Mutating a nanobody against tRNA-dihydrouridine synthase

Target, tRNA-dihydrouridine synthase from uncultured Campylobacter sp. (possibly a single domain): EIKTGERASDALKREVVLYHFSQMLSHYGSHGVAIFRKHLHEYSKGRENAASFREQINHVTTESEMTRLIEKFFS

Starting nanobody, numbered sequentially along the chain: EVQLVESGGGLVQPGGSLRLSCAASGYTPSDYANGWYRQAPGKGREFVAAIFYNGRANYADSVKGRFTISRDNSKNTVYLQMNSLRAEDTAVYYCAAVNTLNIDDFYWGQGTQVTVSS

A model of the two together, with the target as the first chain:
Amino acid sequence: EIKTGERASDALKREVVLYHFSQMLSHYGSHGVAIFRKHLHEYSKGRENAASFREQINHVTTESEMTRLIEKFFS
Amino acid sequence: EVQLVESGGGLVQPGGSLRLSCAASGYTPSDYANGWYRQAPGKGREFVAAIFYNGRANYADSVKGRFTISRDNSKNTVYLQMNSLRAEDTAVYYCAAVNTLNIDDFYWGQGTQVTVSS
């Protein structure tokens, strides 16, 4: 019940992260993917599996793969 | 202190409409995004819609075209206009707010019941 409520909050948090990513892509084009990595490091602080997530995104160069990782991590 | 107070829930027939309100206080509106969630009996809490300070909105697929989220920044109030209501829309609806500068700074309202029944 409490855990369900905490997981439910991740959906709105994910929308915030994805909105921010879309703005970075709009401004920087494909370069926005790499630039957004540092923002994702900040969003991931203190969350379970954050180190694995940070390692994964350091290798990502495409919008679609970054979106998939964001959706999985903030699910 | 942050407060979110929902109102506008009630009983409505299928095909009907309701407008939910969420009066928000205790935060700078431009730093926060707002959302609506719902929880049906026996199910988990489900994302419905989000709105950002600049007015951009996102919706769950199940409500697109029927629900509209909006905000009045002068009143710091968020609305959910629900049209073409169906039995599966029956749930407790929760307002939520998240600090876009710190997503762990997250708040829930207490909820308002919406019941769609013939």
């Amino acid at each position: 019940e409490i855990k369900t409520g905490e997981r439910a909050s991740d959906a709105l948090k994910r929308e915030v992260v994805l909105y921010h990513f879309s703005q970075m892509l709009s401004h920087y084009g494909s370069h926005g993917v790499a630039i957004f990595r540092k923002h994702l490091h900040e969003y991931s602080k203190g969350r379970e599996n954050a180190a694995s997530f940070r390692e994964q995104i350091n290798h990502v160069t495409t919008e679609s793969e970054m979106t998939r990782l964001i959706e999985k991590f903030f699910s | 202190e942050v407060q979110l107070v929902e109102s506008g829930g009630g009983l409505v027939q299928p095909g009907g409409s309701l407008r939910l309100s969420c009066a928000a206080s205790g935060y700078t509106p431009s730093d926060y995004a707002n959302g609506w969630y719902r929880q049906a009996p026996g199910k988990g809490r489900e994302f419905v819609a989000a709105i950002f300070y600049n007015g951009r909105a996102n919706y769950a697929d199940s409500v697109k075209g029927r629900f509209t989220i909006s905000r009045d920044n002068s009143k710091n109030t968020v609305y959910l206009q629900m049209n073409s209501l169906r039995a599966e829309d029956t749930a407790v609806y929760y307002c939520a707010a998240v600090n876009t500068l710190n997503i762990d700074d997250f708040y829930w309202g207490q909820g308002t019941q919406v019941t769609v029944s013939s």

All structures and binding effects here were predicted by a model, and none was measured in an experiment.

1. The first round changed the binder's alanine 50 to glutamate and aspartate 104 to glutamine. Ala50 had grazed the target's Leu12 and Glu15, while Asp104 formed a salt bridge with its Lys13. By the model, the variant was far less likely to bind than the starting design, which remained the reference. No reliable pose emerged. A new acid beside the target's Glu15 may have been repelled, though the mutations were not separated.

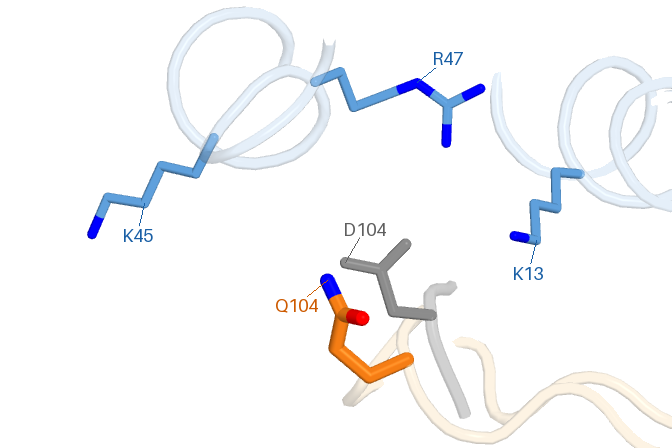
Aspartate 104 (gray) to glutamine (orange), laid onto the earlier pose, with the target's Lys13, Lys45 and Arg47 in blue. Throughout, dashed lines are the polar contacts of just the one model drawn; a bond that most other predictions lack is treated as absent in the text.

2. In CDR2, asparagine 54 went to aspartate and arginine 56 to glycine. Both had rested against the target's Tyr19, and Asn54 also hydrogen-bonded to it. The model judged this pair more likely to bind, and it became the reference. Asp54 kept the Tyr19 contacts and added a hydrogen bond to the target's Gln23, while Gly56 hardly reached Tyr19. A carboxylate is a good hydrogen-bond acceptor and plausibly suited these neighbors, but removing the arginine could also have helped.

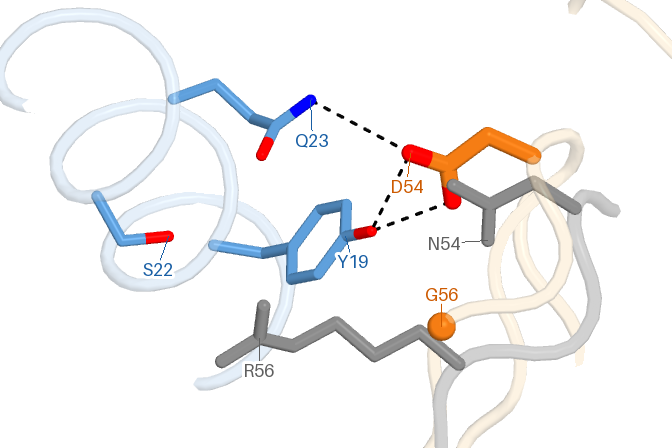
Asparagine 54 to aspartate and arginine 56 to glycine, with the target's Tyr19, Ser22 and Gln23.

3. Next came asparagine 58 to arginine and valine 98 to isoleucine. Asn58 had hydrogen-bonded to the target's Glu15, and Val98 lay against its Leu12. Binding became less likely in the model, so neither was kept. Arg58 gained a salt bridge to the target's Glu15 and touched its Leu18, and Ile98 reached its Lys13 and Val16, while the binder's Phe106 lost Lys13. The added contacts did not explain the decline.

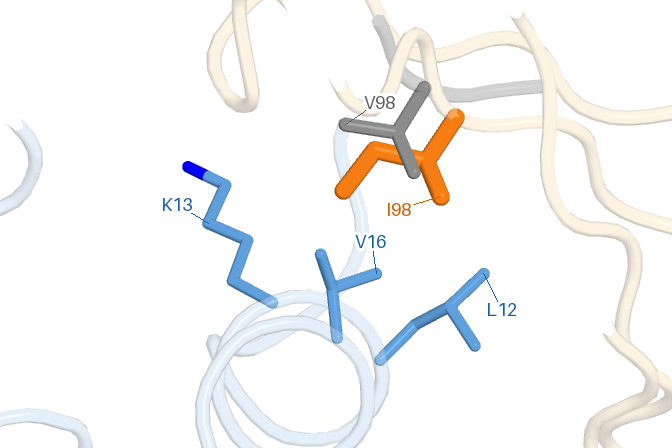
Valine 98 to isoleucine, with the target's Leu12, Lys13 and Val16.

4. This round combined phenylalanine 52 to glycine, aspartate 54 to serine and phenylalanine 106 to valine. On the target, Phe52 had covered Glu15, Val16 and Tyr19, Asp54 had bonded to Tyr19 and Gln23, and Phe106 had covered Ser9, Leu12 and Lys13. The predicted chance of binding fell steeply, and the reference stood. The model could not place the variant with confidence, probably because too much aromatic packing and polar anchoring went at once.

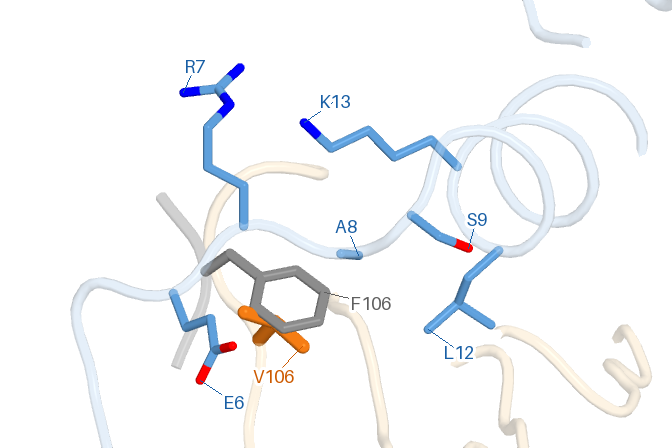
Phenylalanine 106 to valine, with target residues including Ser9, Leu12 and Lys13.

5. Glycine 35 to arginine was paired with aspartate 104 to asparagine. Gly35 had only brushed the target's Leu12, and in the reference Asp104 formed salt bridges with the target's Lys13 and Arg47. The model rated the result much less likely to bind, and it was dropped. There was no dependable pose to inspect. A long, charged side chain may not have fitted beside that leucine, although the loss of the acid was not tested separately.

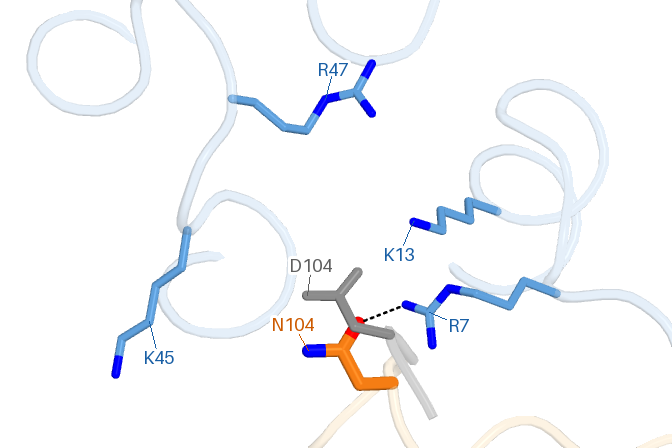
Aspartate 104 to asparagine, with the target's Arg7, Lys13, Lys45 and Arg47.

6. The mutations here were glycine 35 to threonine and isoleucine 103 to valine. Gly35 sat at the edge of the target's Leu12, and Ile103 nestled against its Lys13, Tyr43 and Phe74. This variant was also far less likely to bind, by the model, and was discarded without yielding a confident pose. Both replacements of Gly35 had now fared badly, suggesting little room there, but the shorter valine might also have left a gap.

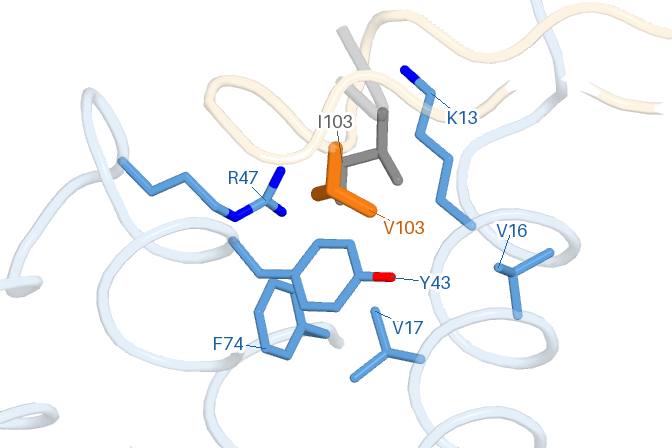
Isoleucine 103 to valine, with target residues including Lys13, Tyr43 and Phe74.

7. Alanine 50 went to tryptophan, aspartate 54 to isoleucine and isoleucine 103 to glutamine. On the target, Ala50 had touched Glu15, Asp54 had bonded to Tyr19 and Gln23, and Ile103 had met Lys13, Tyr43 and Phe74. Modelled binding became far less likely, leaving the reference unchanged. With no trustworthy pose, the suspects were crowding by tryptophan, lost hydrogen bonds at 54 and a polar amide on a largely hydrophobic patch.

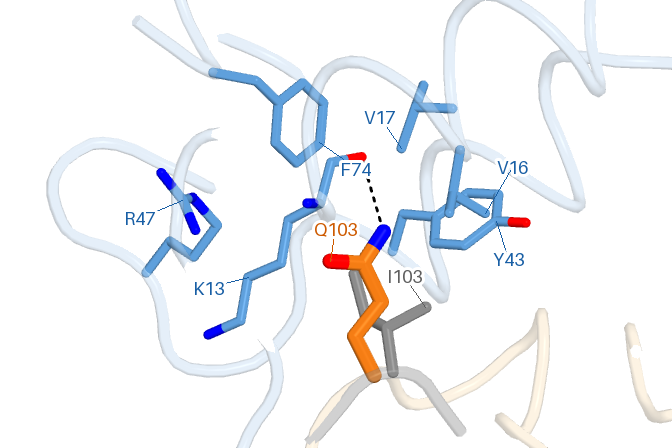
Isoleucine 103 to glutamine, with target residues including Lys13, Tyr43 and Phe74.

8. Asparagine 58 to lysine was tried with isoleucine 103 to leucine. Asn58 had hydrogen-bonded to the target's Glu15, and Ile103 lay against its Lys13, Tyr43 and Phe74. The model found the variant more likely to bind, making it the new reference. Leu103 made a backbone hydrogen bond to the target's Lys13 and packed against Lys13, Val16 and Tyr43. Lys58 only skimmed Glu15, and the binder's Asp104 lost its salt bridge to Lys13. Leucine branches farther from the backbone than isoleucine and may have seated the loop better, though its effect was not isolated.

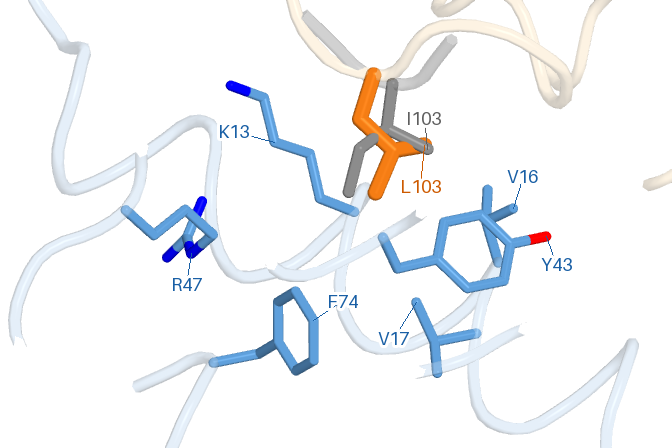
Isoleucine 103 to leucine, with target residues including Lys13, Val16, Tyr43 and Phe74.

9. This round made threonine 28 to aspartate, leucine 101 to arginine and aspartate 104 to leucine. Thr28 and Leu101 had no lasting target contact, and Asp104 by now only grazed the target's Lys13. The predicted likelihood of binding rose, and all three entered the reference. Asp28 stayed clear of the target, Arg101 brushed its Glu42 and Tyr43, and Leu104 brushed its Lys45. Nearby, the binder's Val98 gained the target's Lys13, Thr100 made a backbone hydrogen bond to Tyr43, and Leu103 reached Phe74. The benefit may thus have been indirect, through a better-settled CDR3. An acid at 104 was apparently dispensable in this setting.

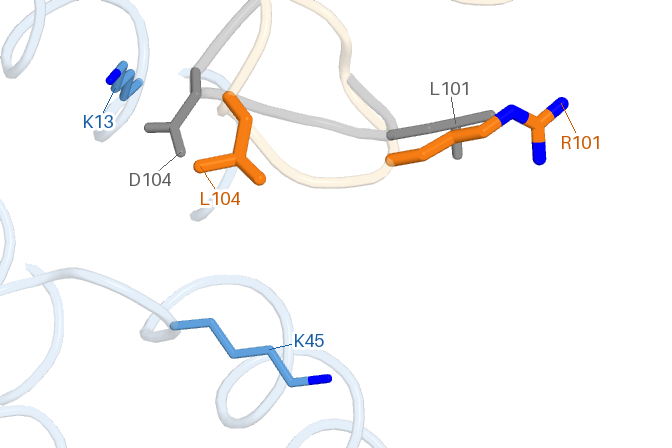
Leucine 101 to arginine and aspartate 104 to leucine, with the target's Lys13 and Lys45.

10. Phenylalanine 52 went to valine and aspartate 54 to asparagine. Phe52 had spanned the target's Glu15, Val16 and Tyr19, and Asp54 had bonded to its Tyr19 and Gln23. The model put this design far below the reference in its chance of binding, so it was set aside. Val52 touched the same residues, but Asn54 held no stable contact, and the binder's Phe47 lost the target's Leu12 and Glu15. Asparagine had bonded to Tyr19 in the starting design, so the smaller neighbor at 52 may have contributed to its detachment.

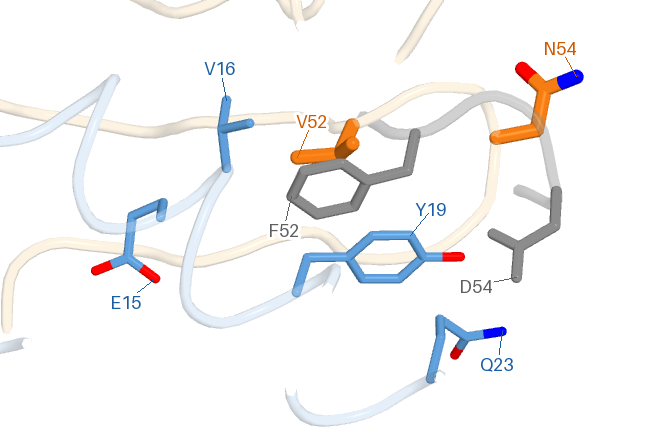
Phenylalanine 52 to valine and aspartate 54 to asparagine, with the target's Glu15, Val16, Tyr19 and Gln23.

11. Proline 29 to serine came with leucine 103 to isoleucine. Pro29 had no regular target contact, whereas Leu103 met the target's Lys13, Val16, Tyr43 and Phe74, with a backbone bond to Lys13. By the model, the pair was less likely to bind, and it was not retained. Ser29 stayed off the target. Ile103 lost Val16 and the backbone bond, and the binder's Thr100 lost its bond to the target's Tyr43. This fitted a preference for leucine, although removing the proline could have mattered too.

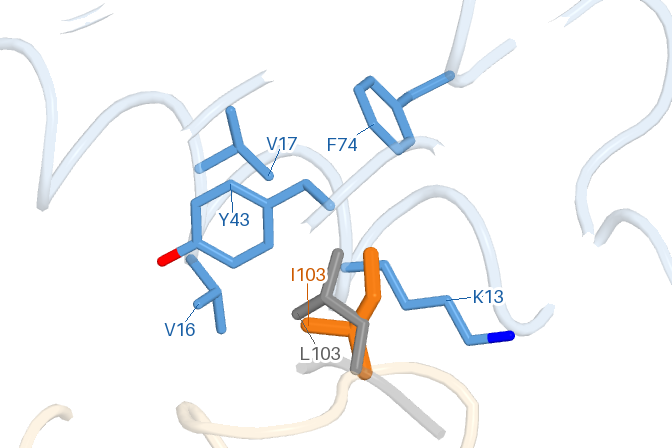
Leucine 103 to isoleucine, with the target's Lys13, Val16, Val17, Tyr43 and Phe74.

12. The next mutations were valine 98 to glutamine, threonine 100 to tyrosine and phenylalanine 106 to valine. On the target, Val98 had touched Leu12 and Lys13, Thr100 had met Val16 and Tyr43, and Phe106 had covered Ser9, Leu12 and Lys13. A large drop in the modelled chance of binding left the reference in place. Tyr100 preserved the threonine's contacts and Gln98 traded Lys13 for Val16, but Val106 scarcely reached even Lys13. Poorer hydrophobic cover around the target's Leu12 was a likely cause.

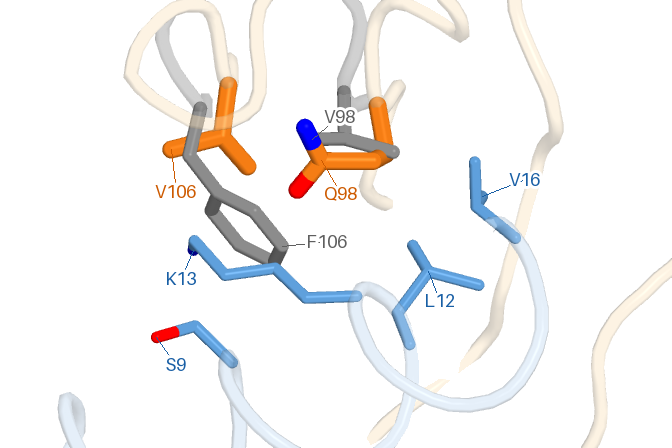
Valine 98 to glutamine and phenylalanine 106 to valine, with the target's Ser9, Leu12, Lys13 and Val16.

13. Phenylalanine 52 to glycine was combined with phenylalanine 106 to isoleucine. The first ring had lain on the target's Glu15, Val16 and Tyr19, the second on its Ser9, Leu12 and Lys13. The variant was far less likely to bind, according to the model, and went no further. It had no convincing pose. Since Asp54 was intact this time, losing the rings together appeared to be damaging enough.

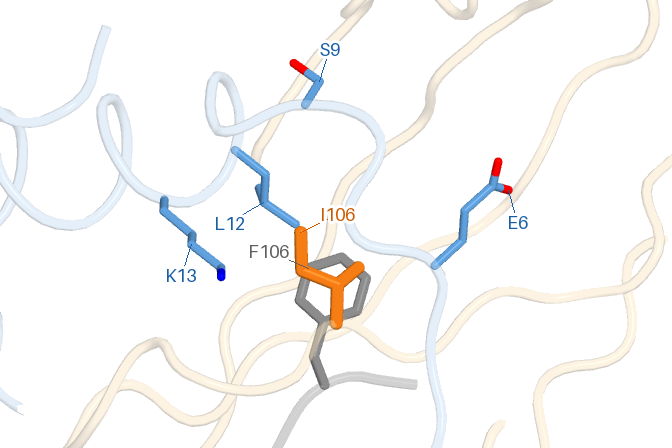
Phenylalanine 106 to isoleucine, with the target's Glu6, Ser9, Leu12 and Lys13.

14. Asparagine 102 went to serine and leucine 103 to phenylalanine. Asn102 had lightly touched the target's Glu42 and Tyr43, and Leu103 sat among its Lys13, Val16, Tyr43 and Phe74. The model considered binding less likely, so the reference held. Phe103 kept the leucine's contacts and added the target's Val17, but Ser102 drifted away and the binder's Thr100 lost its backbone bond to Tyr43. Either mutation may have nudged the loop out of position.

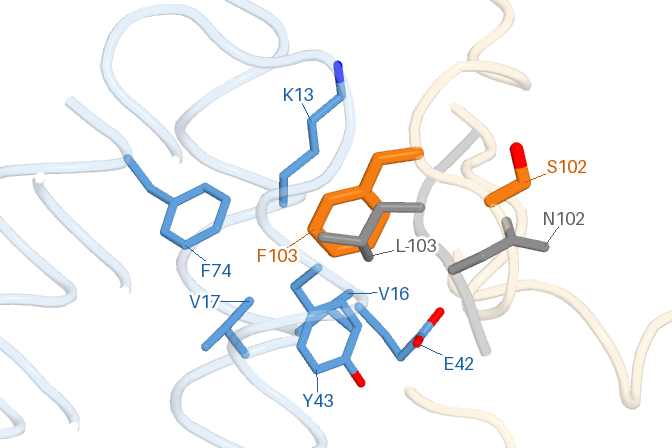
Asparagine 102 to serine and leucine 103 to phenylalanine, with target residues including Val17, Glu42 and Tyr43.

15. Phenylalanine 52 to tyrosine, aspartate 54 to glutamate and leucine 103 to phenylalanine were made together. Phe52 and Asp54 had flanked the target's Tyr19, while Leu103 lay between its Lys13, Val16, Tyr43 and Phe74. The computed chance of binding dropped sharply, and none was adopted. No pose was reliable. Phe103 had allowed a pose in round 14, which hinted that the slightly larger CDR2 side chains fitted poorly.

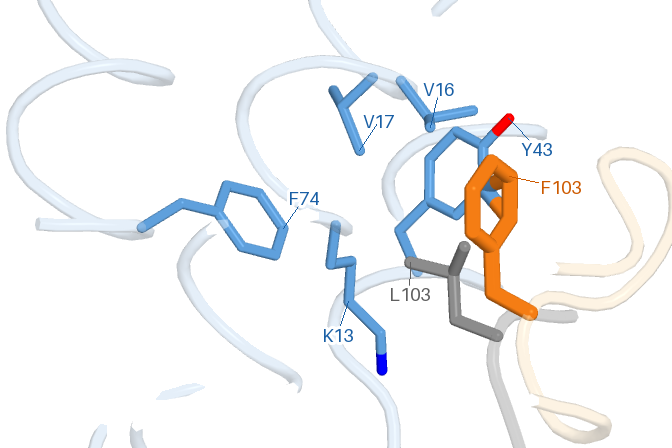
Leucine 103 to phenylalanine, with the target's Lys13, Val16, Val17, Tyr43 and Phe74.

16. This round made aspartate 54 to tyrosine, leucine 103 to isoleucine and leucine 104 to tyrosine. On the target, Asp54 had bonded to Tyr19 and Gln23, Leu103 had packed around Lys13 and Tyr43, and Leu104 had skimmed Lys45. The model made this variant much less likely to bind, and it was rejected. Tyr104 hydrogen-bonded to the backbone of the target's Tyr43 and leaned on its Arg47. However, Tyr54 hardly met Tyr19 and Ile103 lost the backbone bond to Lys13, losses that probably outweighed the gain.

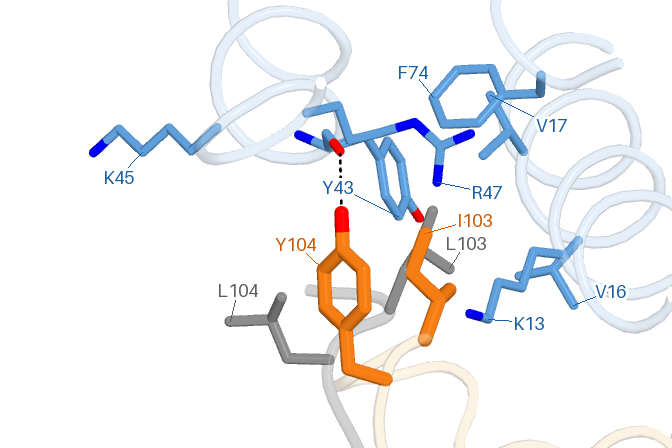
Leucine 103 to isoleucine and leucine 104 to tyrosine, with target residues including Lys13, Tyr43, Lys45 and Arg47.

The best design was the round 9 reference, carrying the mutations from rounds 2, 8 and 9. By the model, it was far more likely to bind than the start, and its interface was predicted with confidence.

Final sequence: EVQLVESGGGLVQPGGSLRLSCAASGYDPSDYANGWYRQAPGKGREFVAAIFYDGGAKYADSVKGRFTISRDNSKNTVYLQMNSLRAEDTAVYYCAAVNTRNLLDFYWGQGTQVTVSS

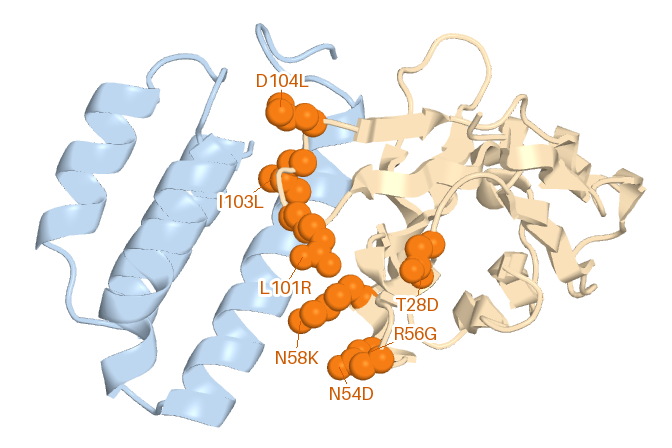
The final complex, with the target pale blue, the binder pale orange and the mutated side chains as orange spheres.

The predictions favored broad hydrophobic cover of the target's helical face from Ala8 to Tyr19. The binder's framework residues Tyr37, Phe47 and Trp108, never mutated, covered the Ala8 and Leu12 end, with Tyr37 also bonding to the target's backbone. Phenylalanines at binder positions 52 and 106 and a compact valine at 98 completed that surface. A short acid at 54 suited the target's Tyr19 and Gln23. Leucine at 103 suited the patch formed by its Lys13, Val16, Tyr43 and Phe74, accompanied by backbone hydrogen bonds from binder positions 100 and 103.

The model disfavored variants that shrank either phenylalanine, replaced Asp54 or Leu103, or enlarged Gly35 or Ala50, though every such mutation came with others. Extra contacts and salt bridges were no guarantee of better predicted binding, so the predictions favored preserving the fit of CDR2 and CDR3 over adding bulk.